The surface this nanobody covers is a patch of strands and loops, edged by a helix, on a bacterial iron chaperone. Every structure and binding verdict here is computed, not measured.

Target: MTFDDYLQRIADEKPRERMRNLLLHVQRTFPELKPVIKWNQPMFTDHGTFIIGFSIAKKHIALAPEYVALEAFRDDFLARGYKLTKMLVQIPHTNNVDEALIDRVIAFNINYKKDRDGFWLPSR

Starting binder: QVQLVESGGGLVQAGGSLRLSCTASGRLSSFYNVAWFRQAPGKERDRVSAIDLSDGDTWYHDSVKGRFTISRDNAKNTVYLQMNSLKPEDTAVYYCAAGRGILFGDEEYYDYWGQGTQVTVSS

Folding the sequences together gives this model.
């Protein structure tokens, strides 16, 4: 399954375009990351480790940055009006997708997991 | 619309085993993930295991890794949770849920839920 196949399953055009633009941005900005569809969501990996995943819901795009990055960037996410769950950052479709912030999160995870072997961080 | 029904809960002594089943009333799409959640009294509902129906990949919370095994039988539309070496802290209501593929998503990302089955582990 490709990202194009994933995107075609998003019924509404505006959310689909927002996700498409975000995925393209990440691919262009971090060409070393490997894109994959796992767990029915687009993910980016580095040396066999999970870096970030994206998904879409009726009212938001969700980022899955794992708990370390979620905590490290908590205030930055809240300052943008994003909603946080235990494991996800929810960007309402009515809010801007702050690509610069997302770039910082991705760069943080690349560095944090640089020497780690497991696909996921340990459960907390 | 799919209905999920859990079974296999009960009372067991520490160190014992139970096998939970989650049977779907119809075929689940391969784009669904099935997860087992548990909720102890006064605690939040937590994900303990999940299976990706597209390729059979699995995930386990570290607190159950090595003791619990998730598996599926597509012919029976059933997902199992084999729980070995049970501890009193595993006592909870166990729920199965199926959703469109956000492994770490909250309850809102799961379209179908069972009613839960009680697991009680005595010392």
């Amino acid at each position: 399954m490709t990202f194009d196949d994933y995107l075609q399953r998003i019924a509404d055009e505006k959310p689909r375009e927002r996700m498409r633009n975000l995925l393209l941005h990440v691919q262009r900005t971090f060409p070393e990351l490997k894109p994959v569809i796992k767990w029915n969501q687009p993910m980016f990996t580095d040396h066999g480790t999970f870096i970030i995943g994206f998904s879409i819901a009726k009212k938001h795009i969700a980022l899955a940055p794992e708990y370390v990055a979620l905590e490290a960037f908590r205030d930055d996410f809240l300052a943008r009006g994003y909603k946080l769950t235990k494991m996800l950052v929810q960007i309402p479709h009515t809010n801007n997708v702050d690509e610069a912030l997302i770039d910082r999160v991705i760069a943080f995870n690349i560095n944090y997991k640089k020497d780690r072997d497991g696909f996921w961080l340990p459960s907390r | 619309q799919v209905q999920l029904v859990e079974s296999g809960g009960g009372l067991v002594q520490a160190g014992g085993s139970l096998r939970l089943s989650c049977t779907a009333s119809g075929r689940l799409s391969s784009f669904y993930n099935v997860a087992w959640f548990r909720q102890a009294p006064g605690k939040e509902r937590d994900r303990v295991s999940a299976i990706d129906l597209s390729d059979g990949d699995t995930w386990y919370h570290d607190s159950v890794k090595g003791r619990f095994t998730i598996s599926r039988d597509n012919a029976k539309n059933t997902v199992y949770l084999q729980m070995n070496s049970l501890k009193p802290e595993d006592t909870a209501v166990y729920y199965c849920a199926a959703g469109r593929g956000i492994l770490f998503g909250d309850e809102e990302y799961y379209d179908y839920w069972g009613q839960g089955t009680q697991v009680t582990v005595s010392s």

Numbering is sequential along each chain, not by an antibody scheme. Each mutant swaps binder residues in the incumbent, the best design so far, and is compared with it.

## Mutant 1

Problem: W59 (CDR2) and L103 (CDR3) both lie against target W39 and W120. What do W59M and L103V do?

Solution: Computed binding goes down. V103 keeps both partners, but M59 loses W120, perhaps for want of a broad ring.

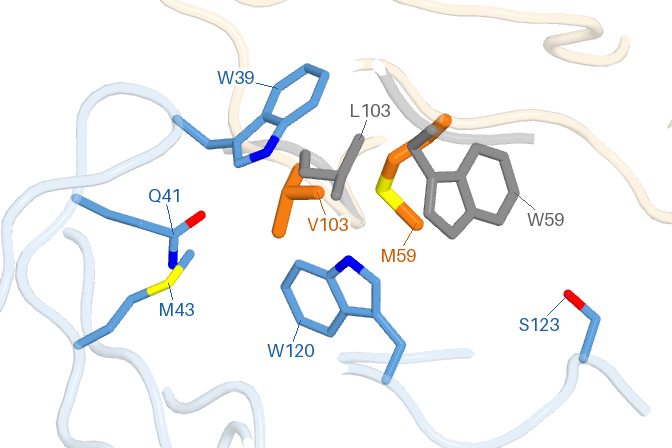
W59M and L103V near target W39 and W120, with old side chains gray, new ones orange and target residues blue. Only one of the repeated predictions is pictured each time, with dashes for its possible hydrogen bonds; the text goes by what most predictions agree on, which may be fewer bonds.

## Mutant 2

Problem: D55 (CDR2) grazes target K38, and R100 (CDR3) grazes target N40. Do D55N and R100N matter?

Solution: Predicted binding hardly changes, and the incumbent stays. N55 has no lasting contact, while N100's backbone hydrogen-bonds to N40. Both old charges seem peripheral.

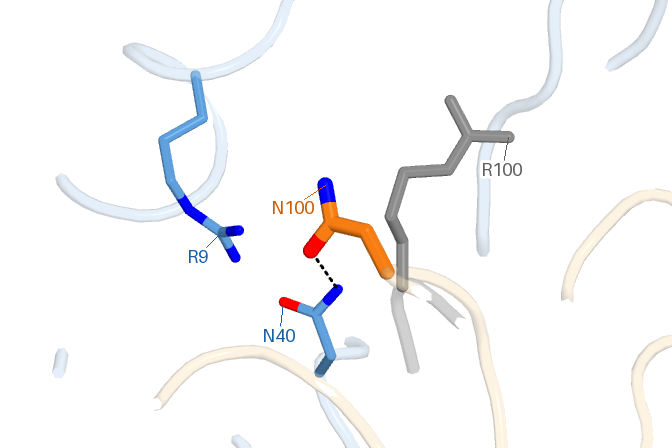
R100N near target R9 and N40.

## Mutant 3

Problem: A50 (CDR2) touches target W39, and F104 (CDR3) meets target M87 and W120. How do A50T and F104I fare?

Solution: The mutant is a far poorer predicted binder. T50 loses W39 and I104 loses M87. Branched side chains may fit these spots badly.

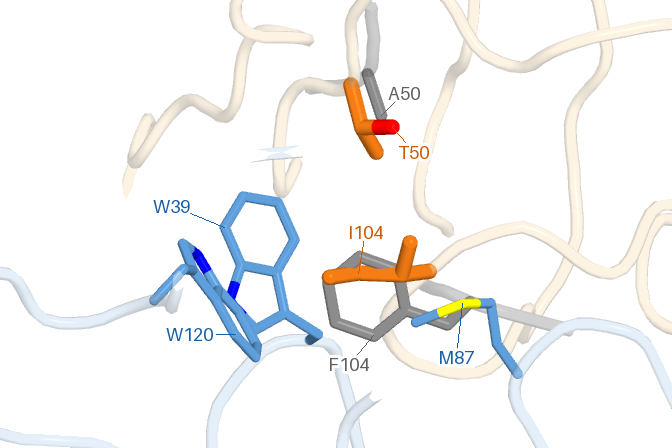
A50T and F104I with target W39, M87 and W120.

## Mutant 4

Problem: D52 (CDR2) rests on target W39 and hydrogen-bonds to its backbone, while D106 (CDR3) touches target T85. What follows from D52E and D106N?

Solution: Computed binding falls sharply. The model cannot place the binder reliably, so no contacts explain it. The longer glutamate may overshoot W39's backbone.

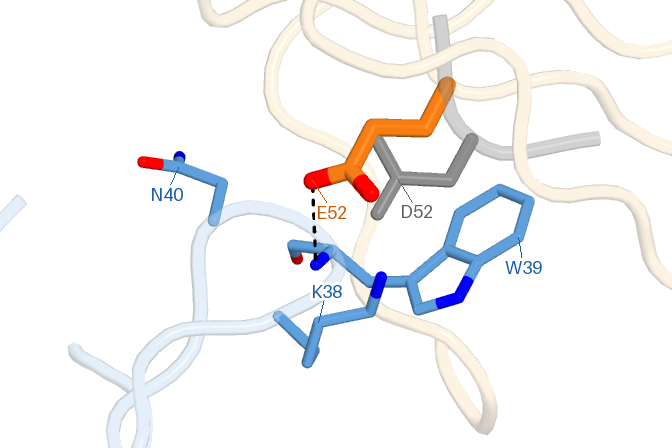
D52E near target K38, W39 and N40.

## Mutant 5

Problem: In CDR3, G101 skims target W39, N40 and Q41. Y109 hydrogen-bonds to target H60 and Q90 and leans on L88. What about G101M with Y109L?

Solution: The pair is computed to be very unfavorable, leaving no dependable pose. Leucine cannot supply tyrosine's hydrogen bonds, a possible cause.

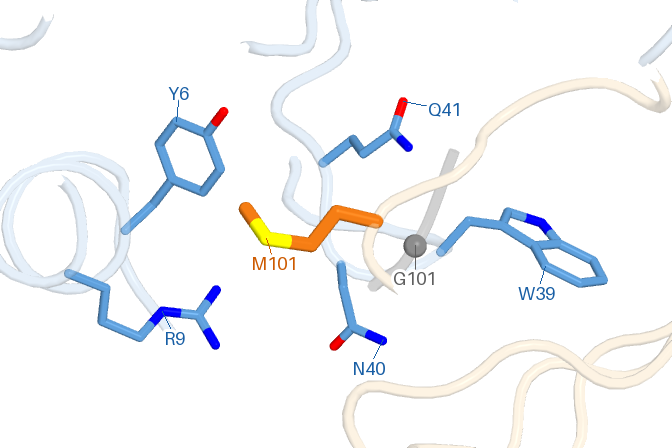
G101M near target W39, N40 and Q41.

## Mutant 6

Problem: F31 (CDR1) lies against target M1, R9 and N40, and G101 makes only glancing contact. What do F31A and G101R bring?

Solution: Computed binding holds about level, so neither is kept. A31's backbone bonds to N40, while R101 touches target A57 and bonds to I56's backbone. Binder L103 trades target W39 and W120 for Q41 and A64, so gains may offset losses.

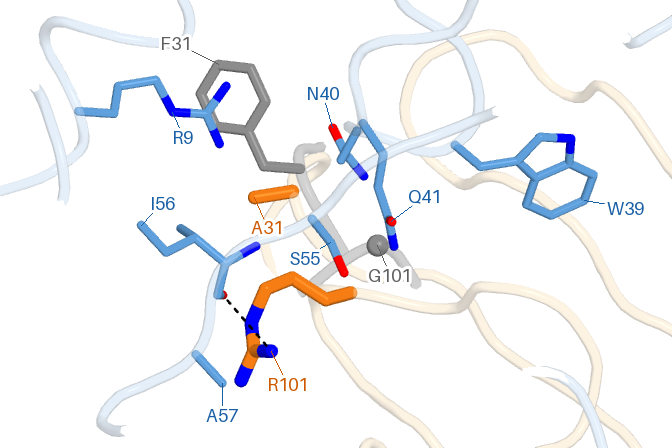
F31A and G101R with target R9, N40, I56 and A57.

## Mutant 7

Problem: F31 sits against target M1, R9 and N40, and G101 brushes target W39 through Q41. How do F31D and G101M compare?

Solution: This mutant is more likely to bind, by the model, and becomes the incumbent. D31 forms a salt bridge with R9 and a backbone hydrogen bond to N40. M101 reaches target S55, I56 and A57. Charge pairing and fuller packing may both help, which casts suspicion on Y109L in mutant 5.

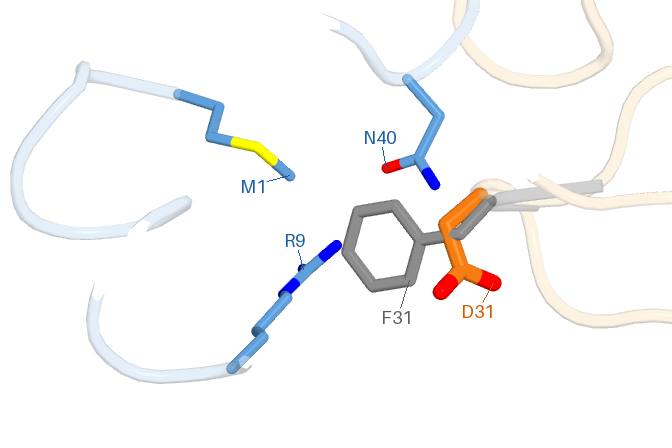
F31D with target M1, R9 and N40.

## Mutant 8

Problem: T58 (CDR2) skims target W39, while Y109 bonds to target H60 and Q90. What do T58F and Y109H do?

Solution: They are predicted to weaken binding. F58 stays marginal, and H109 loses both hydrogen bonds, probably because histidine is too short.

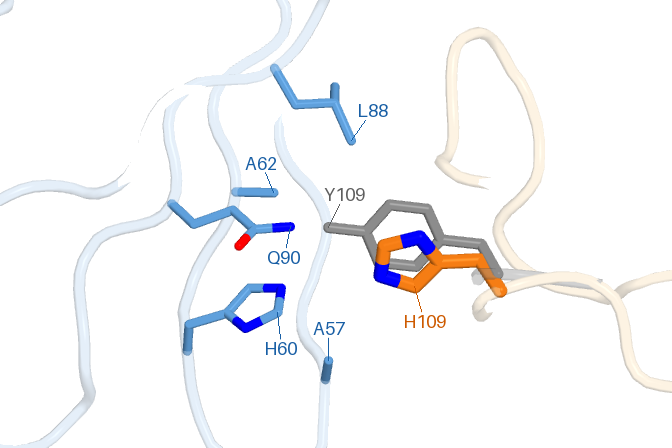
Y109H near target H60, L88 and Q90.

## Mutant 9

Problem: D57 (CDR2) forms a salt bridge with target K38, and F104 touches target A64, M87, L88 and W120. What comes of D57P and F104V?

Solution: Computed binding drops steeply, and the pose becomes uncertain. Proline removes a charge and valine a large nonpolar surface, so either could be responsible.

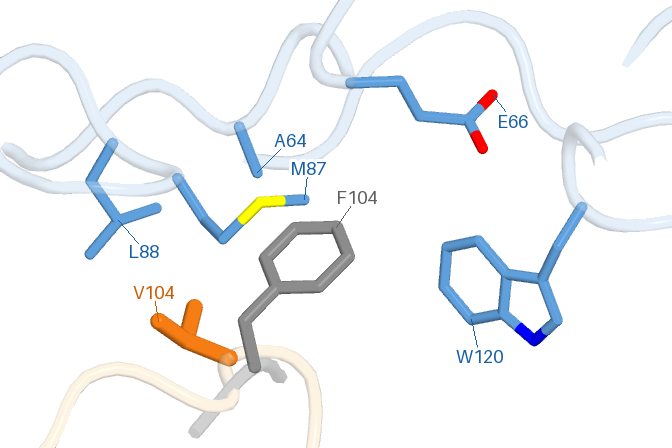
F104V near target A64, M87, L88 and W120.

## Mutant 10

Problem: I102 (CDR3) now only grazes target Q41, while L103 meets target W39, F50 and W120. How do I102F and L103P fare?

Solution: The result is a better predicted binder and the new incumbent. F102 spreads over target Q41, M43, G53, F54, S55, A64 and L88, and P103 retains W39 and W120. The ring plausibly fills space over these strands while proline stiffens the loop, though neither swap is tested alone.

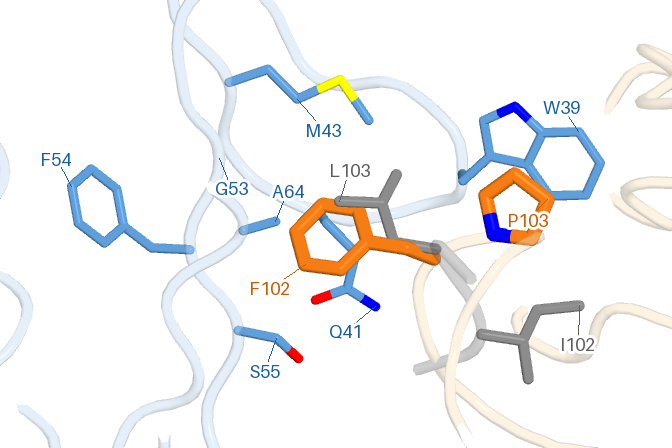
I102F and L103P with target W39, Q41, M43, G53, F54, S55 and A64.

## Mutant 11

Problem: I51 (CDR2) brushes target W39, and M101 rests on target S55 and L88. Do I51M and M101H make a difference?

Solution: Predicted binding is about the same, and the incumbent stands. M51 remains marginal. H101 loses L88 but hydrogen-bonds to S55, perhaps an even trade.

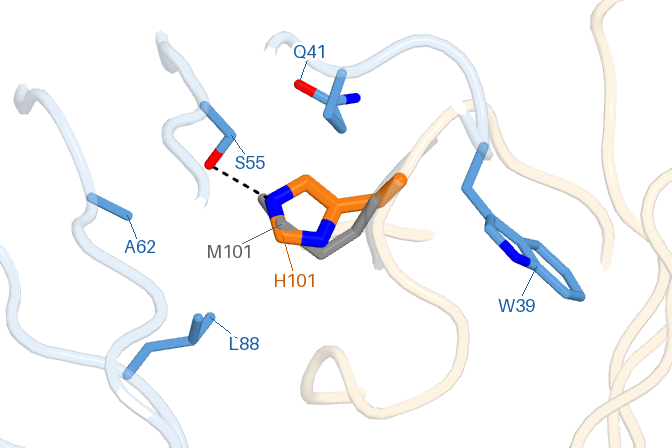
M101H near target S55 and L88.

## Mutant 12

Problem: D52 bonds to the backbone of target W39, and P103 touches target W39 and W120. What do D52G and P103L do?

Solution: The mutant is much less likely to bind, by the model. G52 scarcely reaches W39, L103 moves to target Q41, G53 and A64, and binder F102 loses G53 and F54. Leucine may compete for the ring's space while glycine loosens the hold on W39.

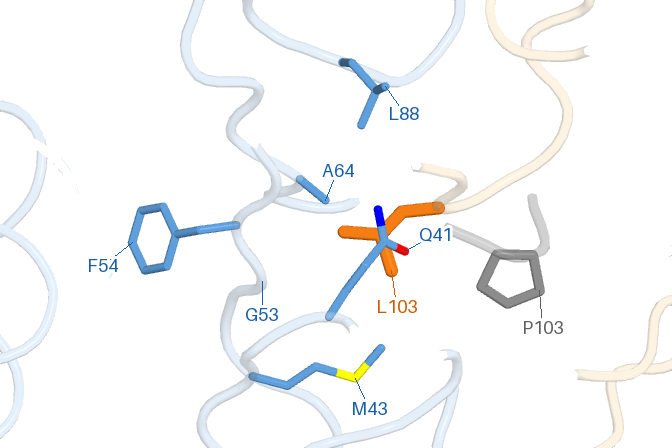
P103L near target Q41, G53 and A64, with the old binder overlaid on the new pose.

## Mutant 13

Problem: R100 skims target Q41, and P103 lies against target W39 and W120. What follows from R100T and P103L?

Solution: Computed binding goes down. The pose shifts, and T100's backbone bonds to target N40. L103 takes up target Q41 and M43, among others, while binder F102 loses both. Its many new contacts apparently come at its neighbor's expense.

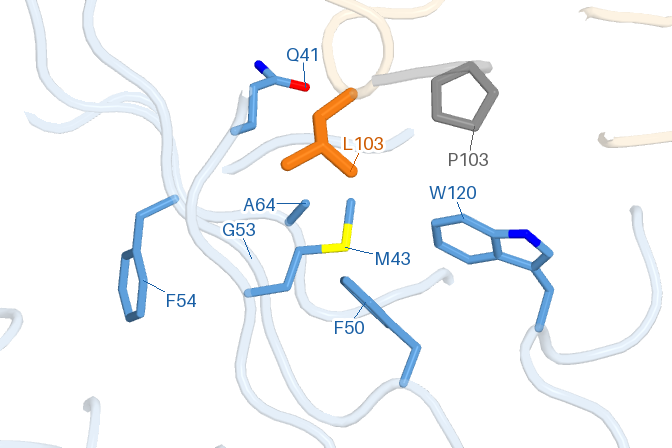
P103L near target Q41, M43 and F50, with the old binder overlaid on the new pose.

## Mutant 14

Problem: D57 pairs with target K38 and touches W39, while R100 grazes target Q41. What about D57E with R100N?

Solution: The swaps are predicted to strengthen binding, and both join the incumbent. E57 keeps the salt bridge and the W39 contact, and N100 hydrogen-bonds to Q41. That bond or glutamate's reach may help, but R100N brought no gain alongside D55N in mutant 2, so credit is uncertain.

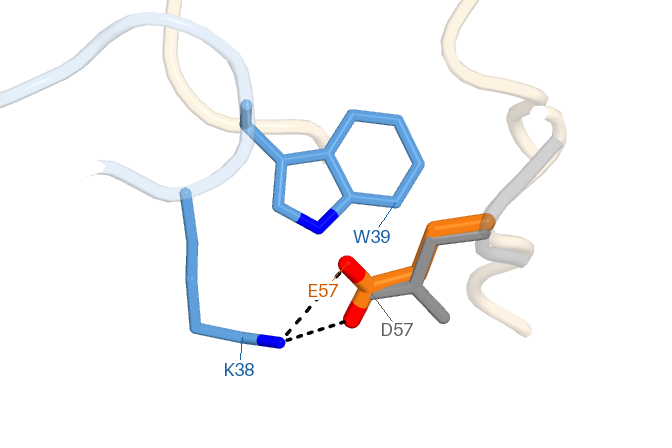
D57E with target K38 and W39.

## Mutant 15

Problem: I51 brushes target W39, and D106 hydrogen-bonds to target T85. How do I51T and D106G compare?

Solution: Computed binding is essentially unchanged, so neither is adopted. T51 stays peripheral, G106 lets go of T85, and binder F104 gains target L88. The T85 bond looks dispensable, pointing toward D52E as the trouble in mutant 4.

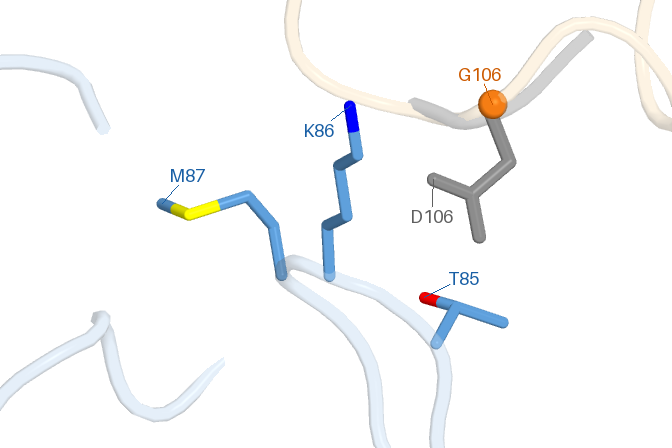
D106G near target T85, K86 and M87.

## Mutant 16

Problem: D106 bonds to target T85, and Y109 to target H60 and Q90. What do D106Q and Y109W bring?

Solution: They are computed to be strongly unfavorable. Q106 touches target T85 and K86, and W109 covers target A57, H60, A62, L88 and Q90, but neither keeps its hydrogen bonds. Since position 106 tolerates glycine, losing tyrosine's hydroxyl is the likelier cause.

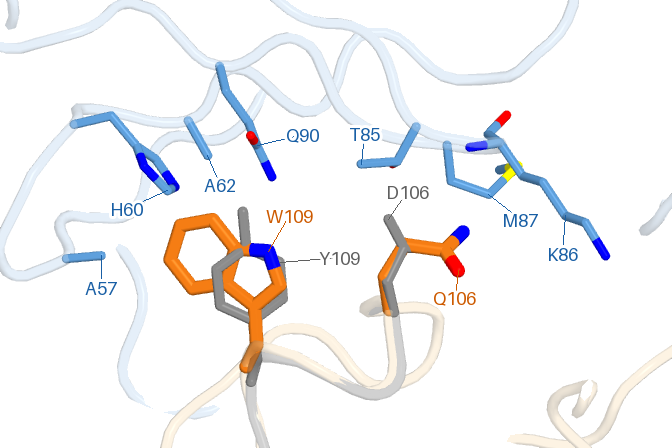
D106Q and Y109W with target H60, T85, K86 and Q90.

## Mutant 17

Problem: S54 (CDR2) skims target N40, and P103 rests on target W39. How do S54D and P103L fare?

Solution: Predicted binding falls a long way, with no trustworthy pose to inspect. Leucine at 103 again accompanies a loss when F102 is present, although S54D may contribute.

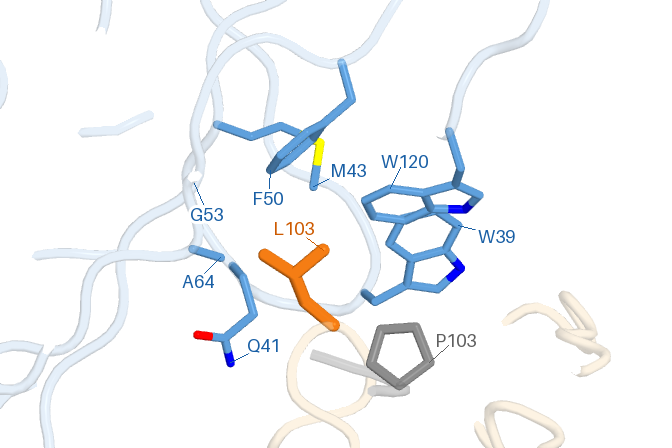
P103L near target W39, Q41 and M43.

## What the target wants

The best design is mutant 14, carrying F31D, D57E, R100N, G101M, I102F and L103P. It is a far better predicted binder than the start, with a confidently modelled interface.

Final binder: QVQLVESGGGLVQAGGSLRLSCTASGRLSSDYNVAWFRQAPGKERDRVSAIDLSDGETWYHDSVKGRFTISRDNAKNTVYLQMNSLKPEDTAVYYCAAGNMFPFGDEEYYDYWGQGTQVTVSS

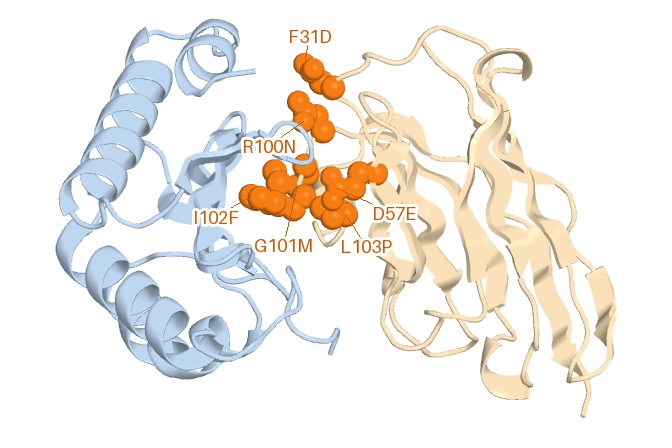
The final complex, with the target pale blue, the binder pale orange and side chains changed from the start as orange spheres.

Because swaps come in pairs, each preference is an inference. The predictions favor an aromatic CDR3: F102 over the target strands around G53, F104 against target M87 and W120, and Y109 bonding to target H60 and Q90. Target W39 is best surrounded by the binder's small A50, short D52, broad W59 and compact P103.

Around this core, the predictions favor acids at binder 31 and 57, facing target R9 and K38, asparagine at 100 for target Q41, and methionine or histidine at 101 against target S55. Binder E44 and D62 also contact target K86 and S123, respectively, but are untested. Binder positions 51, 55 and 106 appear more forgiving.

The changes to avoid, by the model, are replacing Y109, shrinking F104 or W59, lengthening or removing D52's side chain, and placing leucine at 103 beside F102.